Researcher: A lysine on a helix of the target, an RNA-binding protein from Bacteroidales, meets a cluster of acidic and polar side chains from our antibody Fv.

The target is: MTTHFRLDKYLWAIRAYKTRSLSTEACKNGRIKVNGIVAKASRELKIGDQIGFKVDQLNKQIEVTQLIHNRVNPTLALDNYNDITPKEEIERVEMIRQMKDEKRDRGIGRPSKKDRRDIEKLKGI

The starting antibody is: VH: QVQLQQSGAELARPGASVKLSCKATGYDFTDYYMQWVKQRPGQGMEWIGAIYPYSDLIRYTQKFKGKATLTADKSSSTAFMQLRSLASEDSAVYYCARSPRRISLGGFDYWGQGTTLTVSS VL: QAVVTQESALTTSPGETVTLTCRSSTGAVPTYNYANWVQEKPDHLFTGLIGGTSNRVPGVPARFSGSLIGDKAALTITGAQTEDEAIYFCALLYANRWVFGGGTKLTVL

Modeller: That is target K87. Numbering runs sequentially along each chain, without an antibody scheme. All structures and binding effects here are computed, not measured, and may be mistaken.

Researcher: The first round is heavy-chain R101P+I103V. The arginine hydrogen-bonds to target N82, D83 and T85 and pairs with D83's charge; the isoleucine rests against N82. Would you expect a looser hold?

Modeller: Yes, it is predicted to loosen, so the start remains the incumbent, our best so far. No reliable binding arrangement emerges. Proline restricts the backbone and lacks arginine's hydrogen-bond donors, a plausible cause, though valine may contribute.

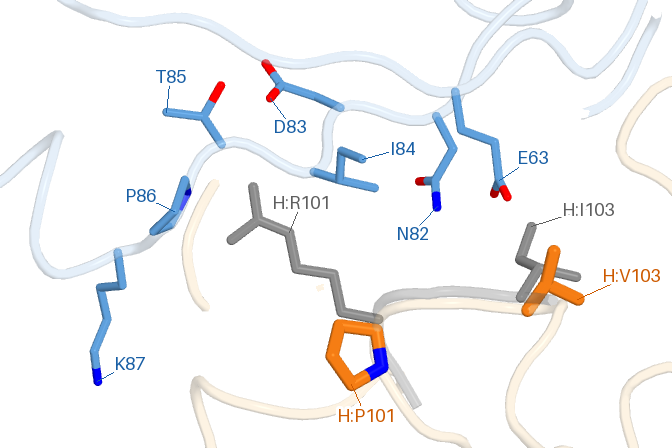
Heavy-chain R101P+I103V overlaid on the earlier pose, with old side chains gray, new ones orange and target residues, including N82–T85, blue. In every panel, a dashed line is a polar contact in that particular model; a bond that most other predictions lack is treated as absent in the text.

Researcher: Identify the impact of heavy-chain Y52W + light-chain R97K on computed binding strength. The tyrosine has no lasting contact; the arginine forms a salt bridge with target D79.

Modeller: Predicted strength increases greatly, making this the incumbent. The lysine keeps the bridge, while tryptophan lies against target K87 and I90, its larger ring probably reaching surface that tyrosine misses. Heavy-chain Y54 gains target E91, and the heavy-chain I103 and S104 backbones bond to target E63, although heavy-chain R101 loses its salt bridge. Neither mutation is tested alone.

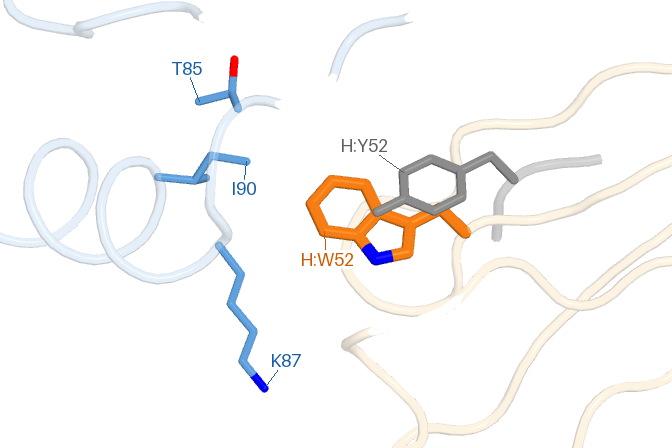
Heavy-chain Y52W beside target T85, K87 and I90.

Researcher: Is heavy-chain R59F+R102S+S104N predicted to bind more tightly than the incumbent? The original residues respectively bond to the target's L78 and Y81 backbone, graze its surface around I84, and bond to its E63.

Modeller: No, modelled binding is far weaker. The antibody shifts, phenylalanine only brushes target L78, and the other replacements make no stable contact. Lost hydrogen bonds probably contribute.

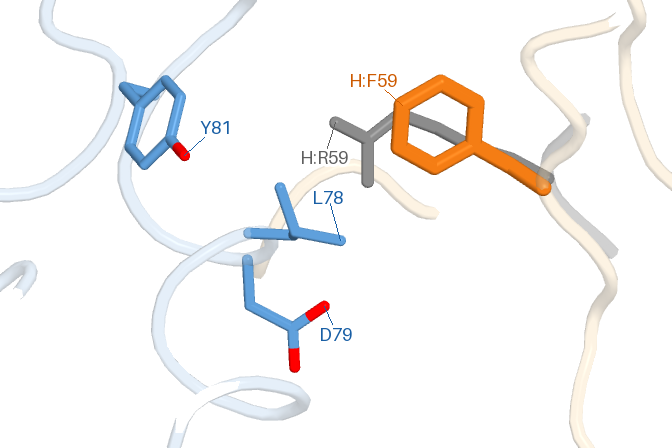
Heavy-chain R59F near target L78, D79 and Y81.

Researcher: Would you expect heavy-chain S104T + light-chain N33G to loosen the hold? The serine bonds to target E63 through backbone and side chain; the asparagine has no steady partner.

Modeller: No, the predicted hold tightens, and both mutations carry forward. Threonine keeps those bonds and nestles against target G48, E63 and T65. Heavy-chain R102 gains a bond to the target's G48 backbone, and light-chain Y34 meets target I47. Threonine's methyl may help, or glycine, itself without contacts, may let its loop settle.

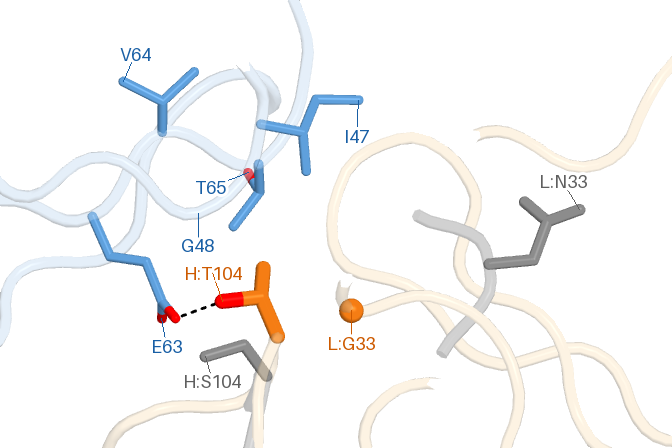
Heavy-chain S104T + light-chain N33G with target I47, G48, E63 and T65.

Researcher: How does heavy-chain R101Y+T104F affect predicted binding strength? The arginine holds target N82 through T85, and the threonine sits against target G48, E63 and T65.

Modeller: Computed strength falls steeply, with no dependable pose. Bulky rings may fit poorly where this loop runs close to the target's strands.

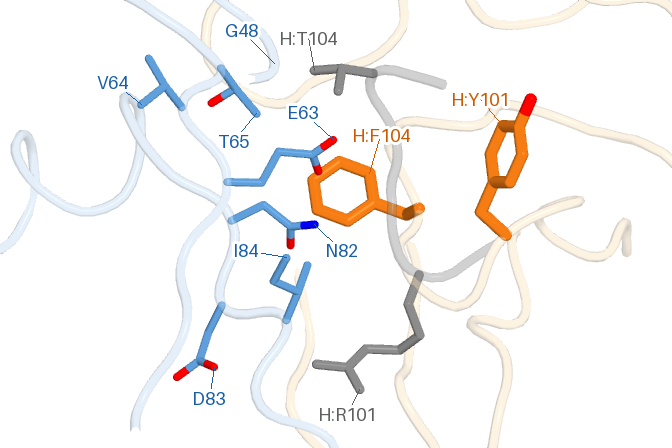
Heavy-chain R101Y+T104F overlaid on the earlier pose, near target E63, T65, N82 and D83.

Researcher: Is heavy-chain L57G+T104S expected to bind more tightly? The leucine skims target D83; the threonine supplies packing and hydrogen bonds around target E63.

Modeller: No, predicted binding is essentially unchanged, and the incumbent stays. Glycine grazes target I125. Serine keeps the hydrogen bonds without the packing, and heavy-chain R102 releases target G48 and E63. Threonine's methyl therefore seems dispensable here.

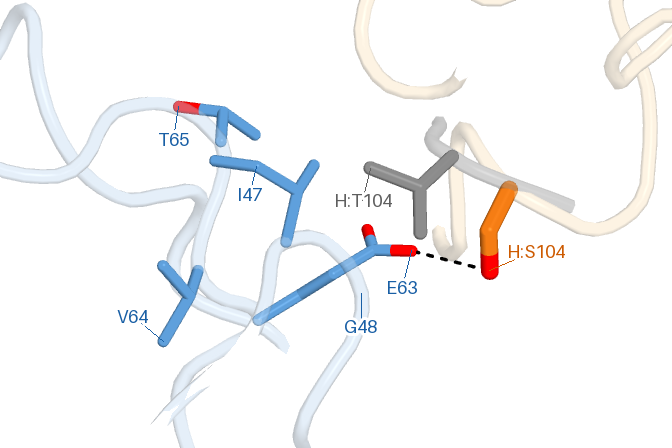
Heavy-chain T104S beside target G48, E63 and T65.

Researcher: Would you expect heavy-chain D31N+R102K + light-chain N96G to loosen the hold? The aspartate pairs with target K87, the arginine contacts target G48, Q50, E63 and I84, and the asparagine bonds to target T65, L78 and Y81.

Modeller: Yes, the expected hold is much looser, and the antibody's placement becomes uncertain. Neutralizing the aspartate, shortening the arginine and removing the asparagine's amide could each cost polar contacts.

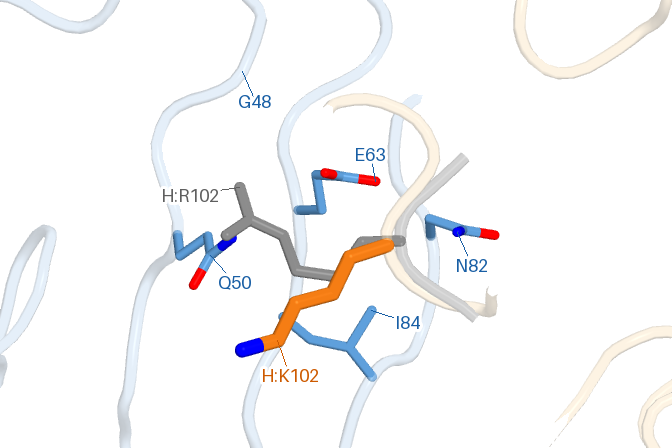
Heavy-chain R102K among target G48, Q50, E63 and I84.

Researcher: Identify the modelled impact of heavy-chain T104V + light-chain T31I. The first threonine packs and bonds around target E63; the second has no persistent contact.

Modeller: Predicted strength is about the same, so neither is kept. Valine, shaped like threonine, retains the backbone bond and packing with target E63. The hydroxyl appears optional.

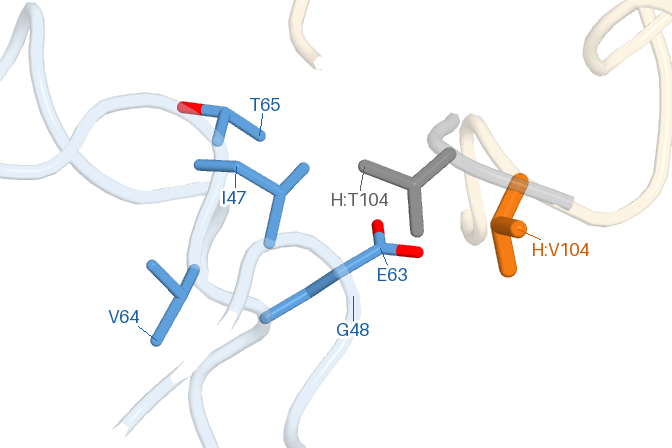
Heavy-chain T104V near target G48, E63 and T65.

Researcher: Is heavy-chain D28S+R101Q predicted to bind more tightly? The aspartate bridges to target K87, while the arginine bonds to target N82 and the backbone of D83 and T85.

Modeller: No, computed binding is far weaker. Serine scarcely reaches target K87. Glutamine keeps its backbone bond to target N82 and contact with I84, but misses D83 and T85. The lost charge pair and shorter reach may both matter.

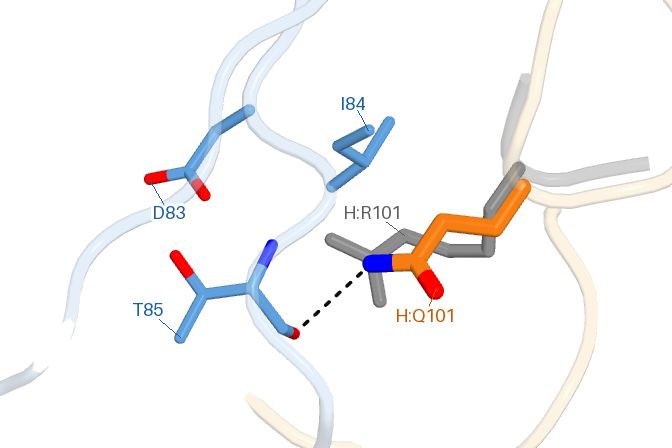
Heavy-chain R101Q beside target D83, I84 and T85.

Researcher: Would you expect heavy-chain Y54S+L105R + light-chain Y32N to loosen the hold? Heavy-chain Y54 covers target K87, I90 and E91; the leucine grazes target E63, and the light-chain tyrosine brushes target I47.

Modeller: Yes, the predicted hold is much looser, without a trustworthy pose. Removing the ring that covers the target's helix is a likely cost, though the other mutations may share responsibility.

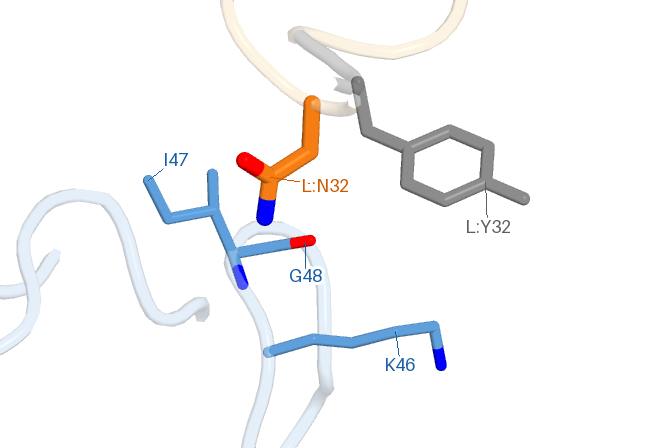
Light-chain Y32N overlaid on the earlier pose, near target K46, I47 and G48.

Researcher: What does heavy-chain Y33R+L57F do to predicted binding strength? The tyrosine bonds to target N82; the leucine lightly touches target D83.

Modeller: Modelled strength is essentially unaffected, leaving the incumbent in place. Arginine bonds to target N82 and the D83 backbone, while phenylalanine finds no steady partner. Heavy-chain R59 trades target N82 for L78, and heavy-chain R102 loses target G48 and Q50, so gains and losses may cancel.

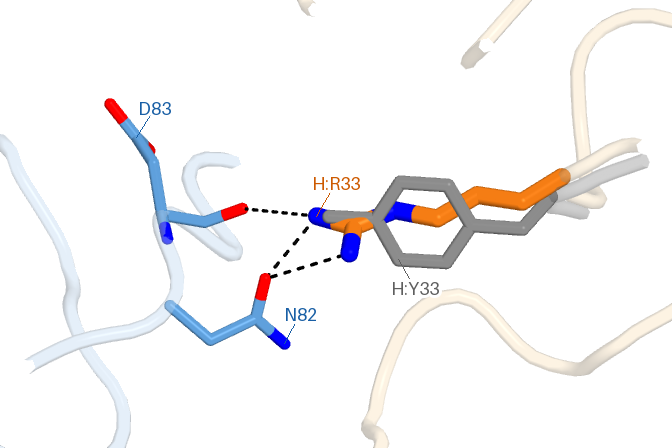
Heavy-chain Y33R with target N82 and D83.

Researcher: Is heavy-chain Y54A + light-chain Y32F expected to bind more tightly? The first tyrosine lies across target K87, I90 and E91; the second just reaches target I47.

Modeller: No, predicted binding is far weaker, with no convincing placement. Since the light-chain mutation only removes a hydroxyl from a marginal contact, suspicion again falls on losing the heavy-chain ring.

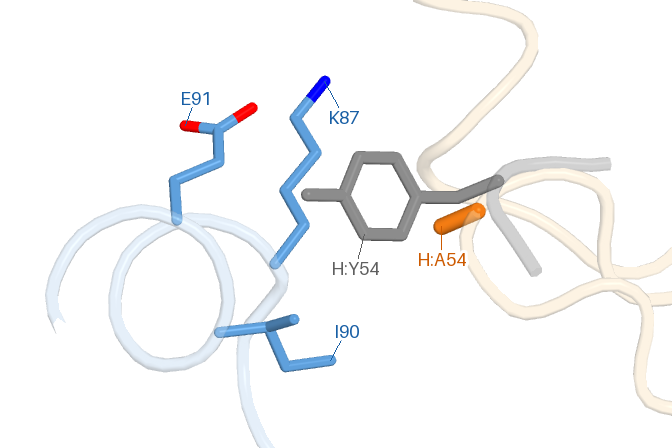
Heavy-chain Y54A beside target K87, I90 and E91.

Researcher: Would you expect heavy-chain L105E + light-chain V57I+W98Y to loosen the hold? The leucine skims target E63, and neither light-chain residue makes regular contact.

Modeller: No, it is predicted to tighten, giving a new incumbent. Glutamate hydrogen-bonds to target Q50, which leucine's side chain cannot do, although heavy-chain R102 loses its salt bridge with target E63. The new bond may explain the gain, but the light-chain replacements, still without steady contacts, could help indirectly.

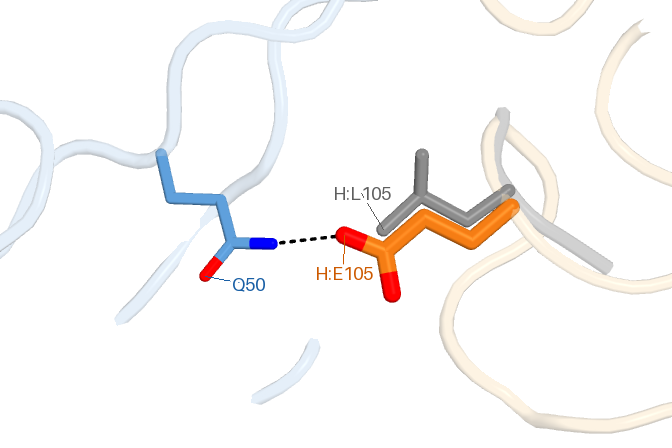
Heavy-chain L105E with target Q50.

Researcher: Identify the predicted impact of heavy-chain D31E+R101H + light-chain K97D. The aspartate pairs with target K87, the arginine holds target N82 through T85, and the lysine now only grazes target D79.

Modeller: Expected strength drops sharply, and the pose is unresolved. Histidine lacks arginine's reach, glutamate may misplace the charge facing target K87, and the new aspartate could repel target D79.

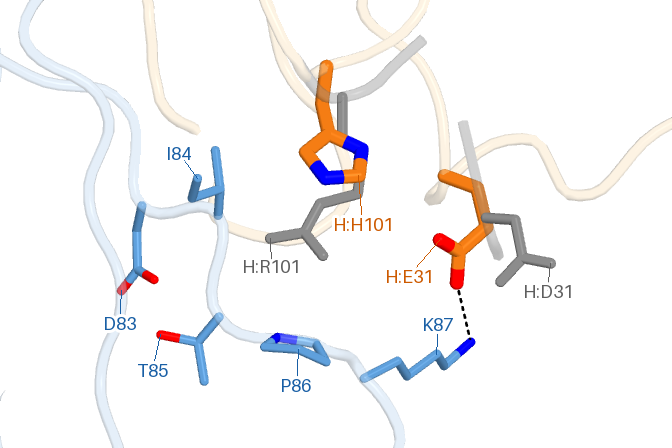
Heavy-chain D31E+R101H near target D83, T85 and K87.

Researcher: Which design is best overall?

Modeller: The one carrying heavy-chain Y52W+S104T+L105E and light-chain N33G+V57I+R97K+W98Y. It has a confidently modelled interface and is predicted to bind far better than the start.

Its sequence is: VH: QVQLQQSGAELARPGASVKLSCKATGYDFTDYYMQWVKQRPGQGMEWIGAIWPYSDLIRYTQKFKGKATLTADKSSSTAFMQLRSLASEDSAVYYCARSPRRITEGGFDYWGQGTTLTVSS VL: QAVVTQESALTTSPGETVTLTCRSSTGAVPTYGYANWVQEKPDHLFTGLIGGTSNRIPGVPARFSGSLIGDKAALTITGAQTEDEAIYFCALLYANKYVFGGGTKLTVL

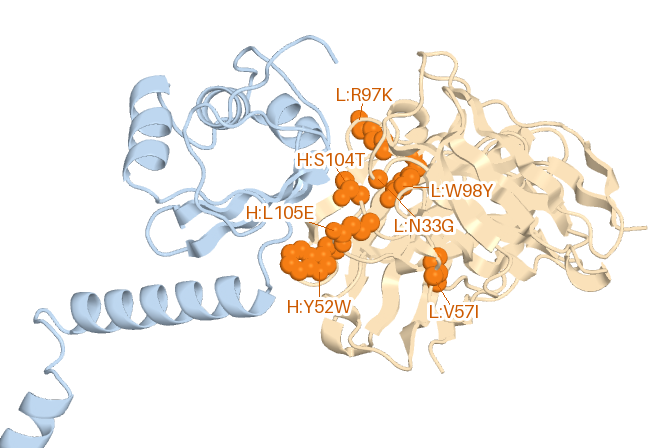
The final complex, with the target pale blue, the antibody pale orange and side chains differing from the start as orange spheres.

Researcher: What does this target want from a binder?

Modeller: At the helix, the predictions favor heavy-chain D28, T30 and D31 around target K87, with large aromatics at heavy-chain 52 and 54 covering that lysine and target I90.

Along the strands, they favor heavy-chain R101 reaching the target's backbone, hydrogen-bonding side chains at heavy-chain 33 and 59 facing target N82, and light-chain N96 bonding to target T65, L78 and Y81. Heavy-chain 104 suits serine, threonine or valine, which all preserve its backbone bond to target E63, and glutamate at heavy-chain 105 offers target Q50 a partner.

They disfavor replacing heavy-chain R101, stripping the ring from heavy-chain 54, crowding heavy-chain 104 or neutralizing the acids around target K87, although each warning rests on mutations made in combination.